# Antibody Fv substitutions against alanyl-tRNA synthetase

The target is alanyl-tRNA synthetase from Granulicella aggregans.

Target sequence: MTDTRLTFTSQVTDIRLESRSGLAARWQIALEHTLFTSASSTGTLLAIAPSGARLEVPVLGVVEEDGTVWHIVDKPLTDGTEVTGTLAEFLA

Starting Fv, numbered sequentially along each chain: VH: EVKLEESGGGLVQPGGSMKLSCVASRFFLEFYSINWVRQSPEKGLEWVAQILVAEENYATHYAESVKGRFTISRDDSKSSVYLQMNNLRAEDTGIYYCTGITFRNWGQGTLVTVSA VL: DIVMTQAAPSVPVTPGESVSISCRSSKSLLNSRGYNYLYWFLQRPGQSPQLLIYRATYRKSGVPDRFSGSGSGTAFTLRISRVEAEDVGVYYCMQGYEYPYTFGAGTKLELK

All structures and changes in binding are computed predictions, and none has been confirmed by measurement.

## Candidate 1

The substitutions are heavy Phe28Trp, heavy Glu55Gln and light Lys60His. Heavy Phe28 rests against target Arg16, Leu17 and Trp27, while the other two graze target Thr78 and Glu32, respectively.

The complex is predicted to form about as readily, so the starting design remains the baseline. Light His60 hydrogen-bonds to target Glu32, but heavy Arg104 loses its salt bridge there, and heavy Trp28 misses target Trp27. Gains and losses may cancel.

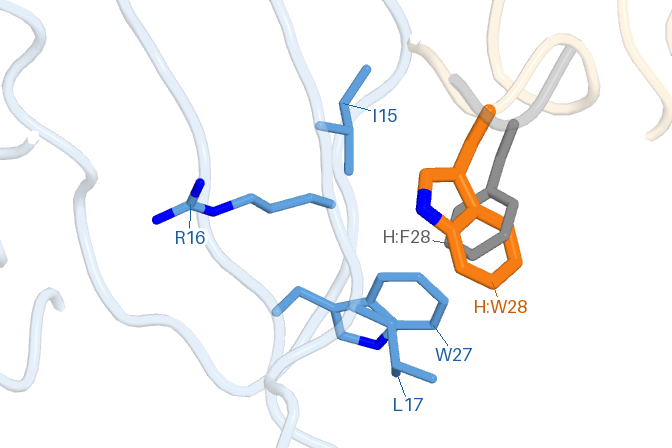
Heavy Phe28Trp (old side chain gray, new orange) beside target Arg16, Leu17 and Trp27 (blue). Each close-up shows one of several predicted models, with close polar atoms joined by dashes; the text follows the consensus of the predictions, so the two can differ.

## Candidate 2

This candidate combines heavy Tyr32His, light Tyr35Phe and light Tyr54Thr. Heavy Tyr32 hydrogen-bonds to target Asp14 and the Ile15 backbone, light Tyr35 touches target Glu82, and light Tyr54 covers target Gln11 and Glu32.

Predicted affinity is gained, and this becomes the baseline. Heavy His32 hydrogen-bonds to target Asp14 and Asp79, light Phe35 meets target Thr9, and light Thr54 hydrogen-bonds to target Glu32. Smaller polar side chains may fit these carboxylates better, although no substitution is isolated.

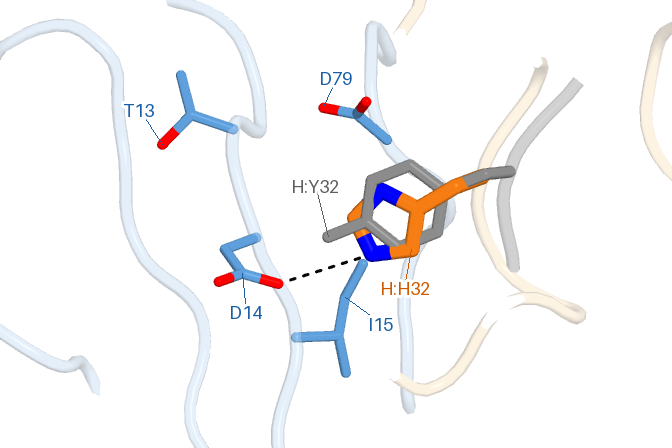
Heavy Tyr32His with target Asp14, Ile15 and Asp79.

## Candidate 3

Heavy Phe28Met is paired with heavy Arg104Asn. In the baseline, the phenylalanine contacts target Leu17 and Trp27, and the arginine target Thr13.

The binder is expected to grip more tightly, and both substitutions carry forward. Both new residues retain those contacts, heavy Met28 adds target Arg16, and heavy Lys3 gains a salt bridge to target Asp14. Flexible methionine may conform better to this largely nonpolar patch, but either substitution could be responsible.

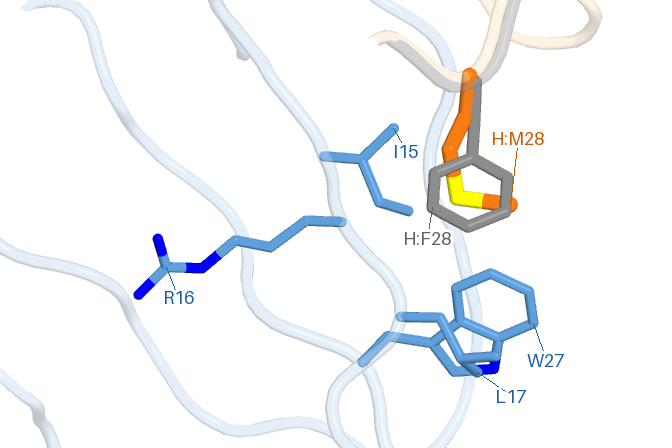
Heavy Phe28Met with target Arg16, Leu17 and Trp27.

## Candidate 4

The substitutions are heavy His32Gly, heavy Gly100Ser and light Phe35Lys. Heavy His32 bridges target Asp14 and Asp79, heavy Gly100 skims target Asp79, and light Phe35 touches target Thr9.

Predicted affinity declines sharply from the baseline, which stands. No reliable complex emerges. Removing the histidine's hydrogen bonds is a plausible cause, as is crowding from serine in place of glycine.

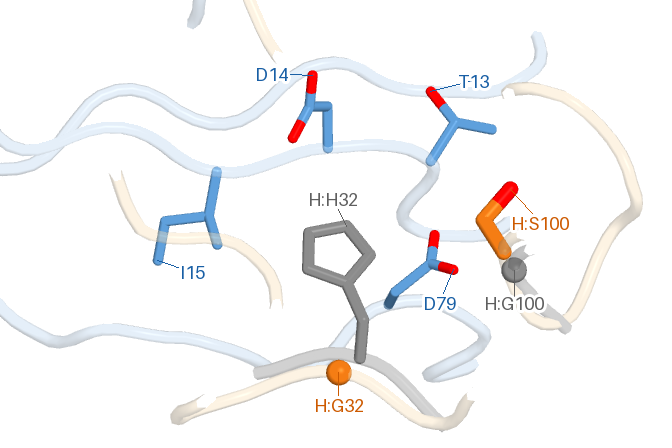
Heavy His32Gly and Gly100Ser with target Asp14 and Asp79.

## Candidate 5

Heavy Phe31Arg and Asn104Trp accompany light Arg55Asn and Arg59Asn. Heavy Phe31 lies against target Ile15, Trp27, Pro76 and Thr78, and heavy Asn104 against target Thr13. Light Arg55 forms salt bridges with target Glu32 and Glu82, while light Arg59 brushes the former.

The modelled complex forms about as readily, leaving the baseline unchanged. Heavy Arg31 keeps only target Ile15 and a backbone hydrogen bond to target Asp79. Heavy Trp104 and light Asn55 both engage target Glu32, and light Asn31 hydrogen-bonds to target Glu82, perhaps offsetting the lost packing and salt bridges.

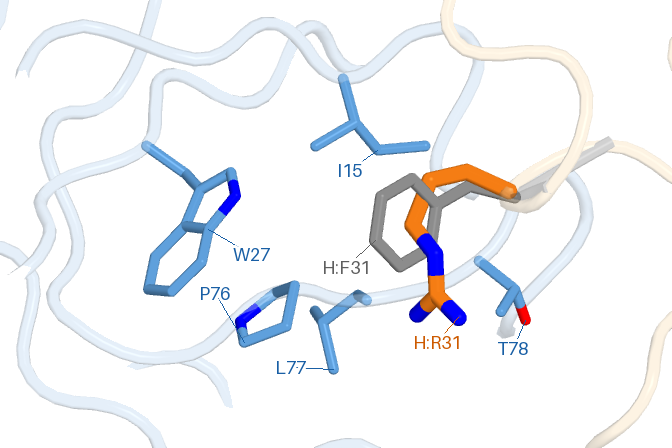
Heavy Phe31Arg with target Ile15, Trp27, Pro76 and Thr78.

## Candidate 6

Heavy His32Tyr joins light Asn31Asp, Tyr37Glu and Thr54Tyr. Heavy His32 hydrogen-bonds to target Asp14 and Asp79, and light Tyr37 to target Glu82. Light Thr54 touches target Glu32, while light Asn31 has no stable partner.

Much predicted affinity is lost, and the baseline is kept. The binder cannot be placed confidently. Two added carboxylates near target Glu82 probably cause repulsion, and the restored tyrosines may contribute.

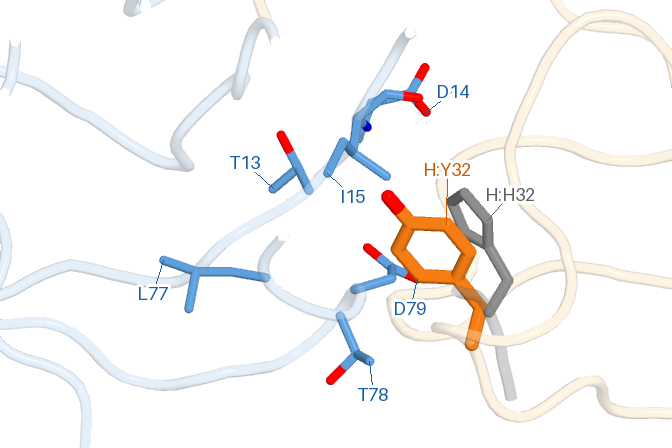
Heavy His32Tyr with target Asp14, Ile15 and Asp79.

## Candidate 7

This candidate carries heavy Glu55Ala with light Phe35Tyr, Tyr37Leu and Thr54Tyr. The original residues respectively graze target Thr78, touch target Thr9, hydrogen-bond to target Glu82 and contact target Glu32.

The predicted grip is far looser, so the baseline holds. Light Tyr35 hydrogen-bonds to target Thr9 and light Tyr54 meets target Glu32, but heavy Ala55 and light Leu37 make no lasting contact. Polar links to target Asp14 and Asp79 also disappear. Leucine's inability to hydrogen-bond to target Glu82 may explain part of the loss.

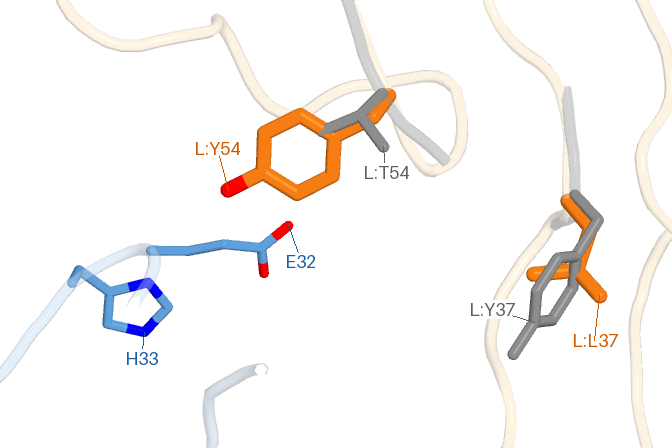
Light Thr54Tyr and Tyr37Leu with target Glu32 and His33.

## Candidate 8

Heavy Gly100Tyr and Asn104Val both alter CDR-H3, where the glycine skims target Asp79 and the asparagine contacts target Thr13.

Computed affinity falls far below the baseline, and neither is retained. No dependable pose is found. Serine at heavy position 100 also accompanies a large decline, suggesting that the loop needs glycine's small size or flexibility, though neither replacement is tested alone.

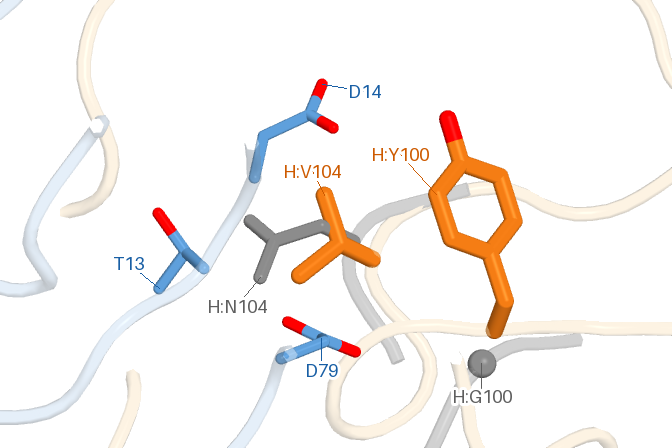
Heavy Asn104Val and Gly100Tyr with target Thr13, Asp14 and Asp79.

## Candidate 9

Heavy Ile101Arg and Thr102Leu come with light Arg55Gly and Arg59Lys. Both heavy residues contact target Asp79, the threonine with a hydrogen bond. Light Arg55 pairs with target Glu32 and Glu82, and light Arg59 grazes the former.

The complex is predicted to form less readily, and the baseline stays. Heavy Arg101 bonds to the backbone of target Asp79 without forming a salt bridge, while heavy Leu102 touches target Gln11, Thr13 and Gly80. These contacts apparently cannot replace the threonine's hydrogen bond and the salt bridges of light Arg55.

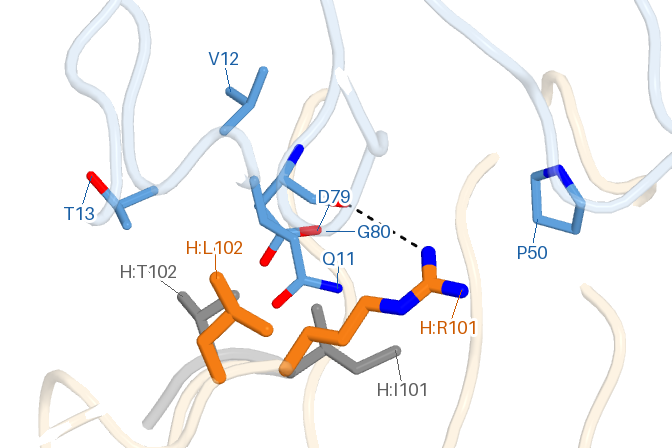
Heavy Thr102Leu and Ile101Arg with target Gln11, Thr13, Asp79 and Gly80.

## Candidate 10

Heavy Met28Tyr accompanies light Tyr37Glu, Thr54Tyr and Tyr97Leu. Heavy Met28 covers target Arg16, Leu17 and Trp27, light Tyr37 bonds to target Glu82, and light Thr54 touches target Glu32. Light Tyr97 has no consistent contact.

A large share of predicted affinity is lost, so the baseline remains. The binding geometry is unresolved, but the substitutions shared with candidate 6, light Tyr37Glu and Thr54Tyr, point to charge repulsion or excess bulk beside the target glutamates.

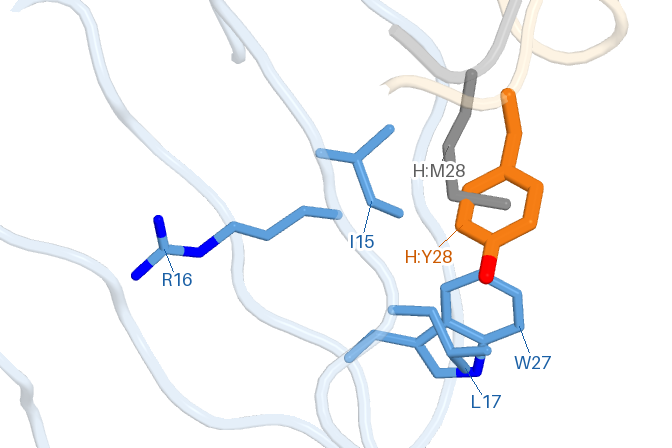
Heavy Met28Tyr with target Arg16, Leu17 and Trp27.

## Candidate 11

Heavy Met28Asp joins three reversions: heavy His32Tyr, light Phe35Tyr and light Thr54Tyr. The methionine covers target Arg16, Leu17 and Trp27, the histidine links target Asp14 and Asp79, and the light residues touch target Thr9 and Glu32, respectively.

The binder is expected to grip far more loosely, and the baseline is unchanged. No convincing complex results. The reversions undo candidate 2, and aspartate probably suits the hydrophobic target Leu17 and Trp27 poorly.

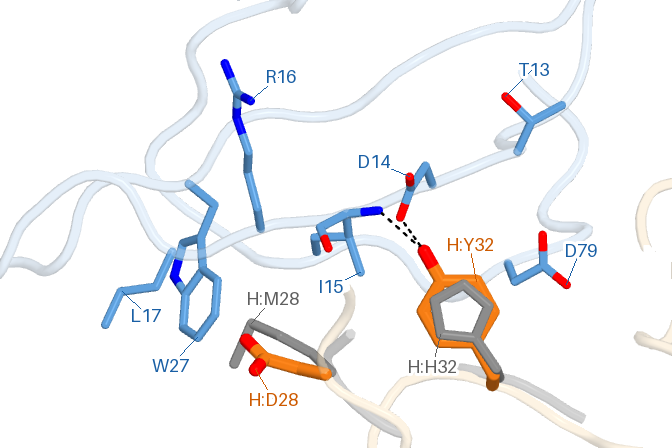
Heavy His32Tyr and Met28Asp with target Asp14, Leu17, Trp27 and Asp79.

## Candidate 12

The substitutions are light Thr54Asn and Tyr58Leu. Both original residues rest against target Glu32, and the tyrosine also reaches target His33.

Predicted affinity declines from the baseline, which is retained. Light Asn54 trades packing for a hydrogen bond to target Glu32, and light Leu58 keeps both partners. The contacts do not clearly explain the decline.

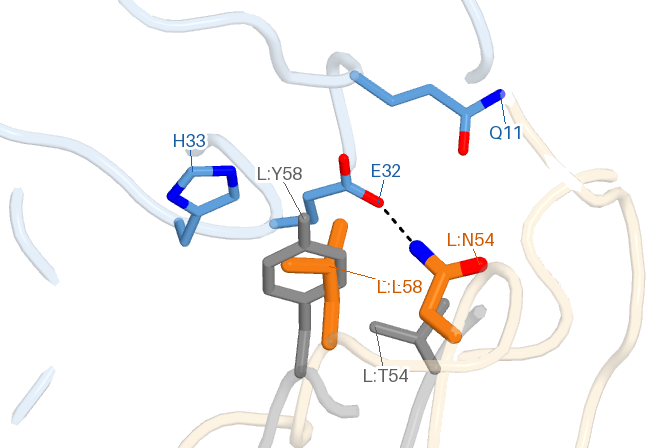
Light Tyr58Leu and Thr54Asn with target Gln11, Glu32 and His33.

## Candidate 13

Heavy Glu55Gln is combined with light Tyr37Ser, Thr54Leu and Arg55Tyr. Heavy Glu55 brushes target Thr78. Light Tyr37 bonds to target Glu82, light Thr54 touches target Glu32, and light Arg55 pairs with both glutamates.

The modelled complex forms far less readily, and the baseline stands. Its structure is uncertain. Tyrosine cannot replace arginine's charge, and serine is probably too short to reach target Glu82, leaving this acidic surface poorly matched.

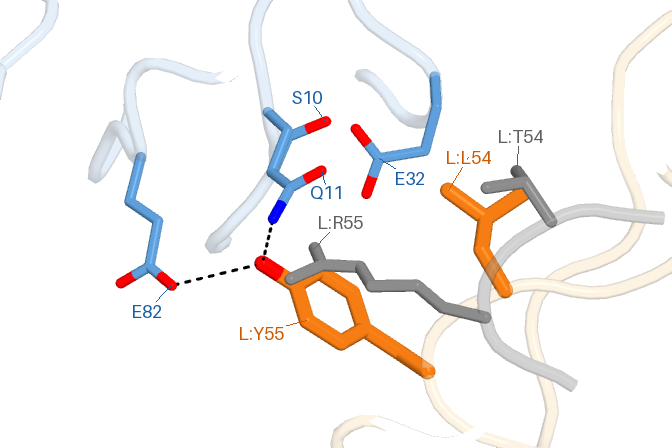
Light Arg55Tyr and Thr54Leu with target Gln11, Glu32 and Glu82.

## Candidate 14

Heavy Phe31Ile and Thr102Gln accompany light Arg55Asn. Both heavy residues hydrogen-bond to target Asp79, the phenylalanine backbone to backbone, while light Arg55 pairs with target Glu32 and Glu82.

Much computed affinity is lost, leaving the baseline in place. Heavy Ile31 preserves the hydrophobic packing and light Asn55 bonds to target Glu32, but neither new heavy residue hydrogen-bonds to target Asp79. Because candidate 5 tolerates light Arg55Asn, the heavy substitutions are the likelier cause.

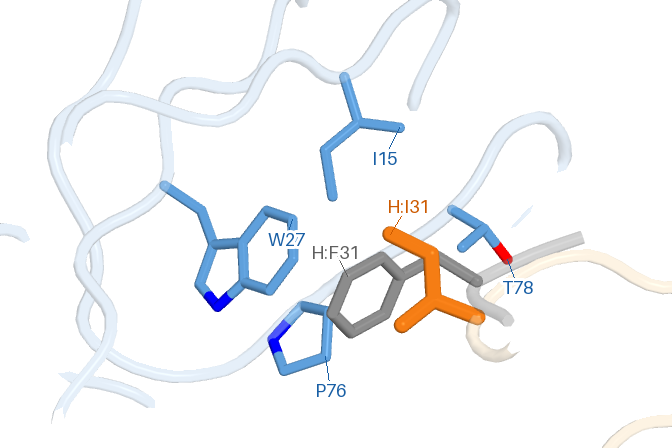
Heavy Phe31Ile with target Ile15, Trp27, Pro76 and Thr78.

## Candidate 15

Heavy Phe31Tyr, Leu52Arg and Glu55Thr join light Tyr97Leu. Heavy Phe31 contacts target Ile15, Trp27, Pro76 and Thr78, heavy Glu55 grazes target Thr78, and the other two lack stable partners.

The predicted grip is tighter, and this becomes the baseline. Heavy Tyr31 loses target Trp27 but keeps its other contacts, including the backbone bond to target Asp79. The other new residues add no contacts, although light Asn31 and Tyr37 gain hydrogen bonds to target Glu82 and Gln11, respectively. A more positive CDR-H2 may complement the acidic site, but individual contributions are unresolved.

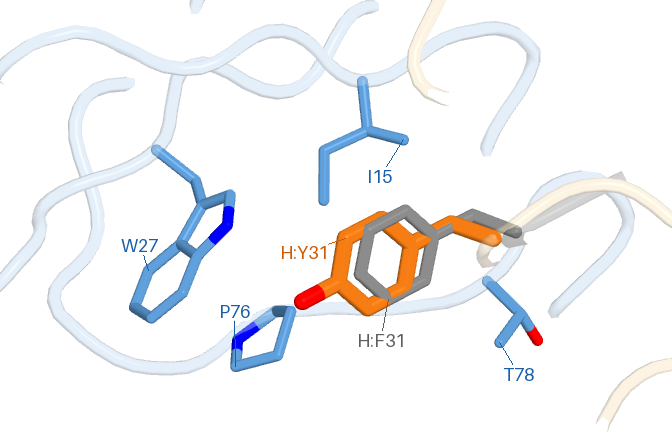
Heavy Phe31Tyr with target Ile15, Trp27, Pro76 and Thr78.

## Final design and target preferences

Candidate 15, which inherits the substitutions of candidates 2 and 3, is the best overall, with predicted binding far stronger than that of the starting design.

Final sequence: VH: EVKLEESGGGLVQPGGSMKLSCVASRFMLEYHSINWVRQSPEKGLEWVAQIRVATENYATHYAESVKGRFTISRDDSKSSVYLQMNNLRAEDTGIYYCTGITFNNWGQGTLVTVSA VL: DIVMTQAAPSVPVTPGESVSISCRSSKSLLNSRGFNYLYWFLQRPGQSPQLLITRATYRKSGVPDRFSGSGSGTAFTLRISRVEAEDVGVYYCMQGLEYPYTFGAGTKLELK

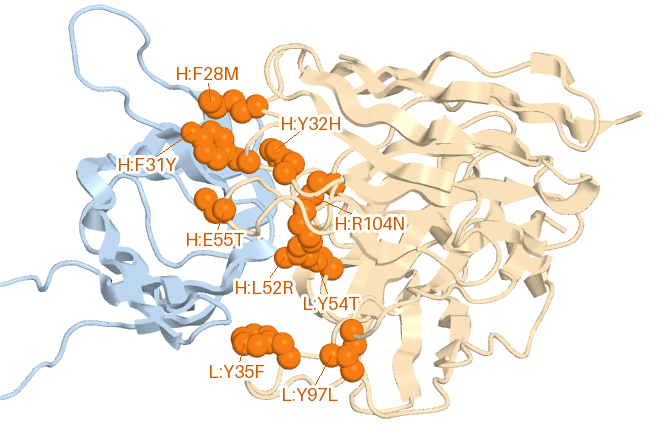
The final complex, with the target pale blue, the binder pale orange and side chains that differ from the start as orange spheres.

The predictions favor hydrogen-bond donors and positive charges facing the target's carboxylates. Heavy Lys3, His32 and Thr102 serve the region around target Asp14 and Asp79. Light Asn31, Arg33, Tyr37 and Arg55 surround target Glu82, while light Arg55, compact Thr54 and aromatic Tyr58 meet target Glu32. On the nonpolar surface, the favored residues are flexible heavy Met28 against target Leu17 and Trp27, and aromatic heavy Tyr31 against target Ile15 and Pro76, with its backbone bond to target Asp79 intact.

The predictions disfavor acidic residues near target Glu82, enlarging light Thr54, and replacing light Tyr37 or heavy His32, Gly100 or Thr102. Every candidate changes several positions, so each preference remains an inference from combinations.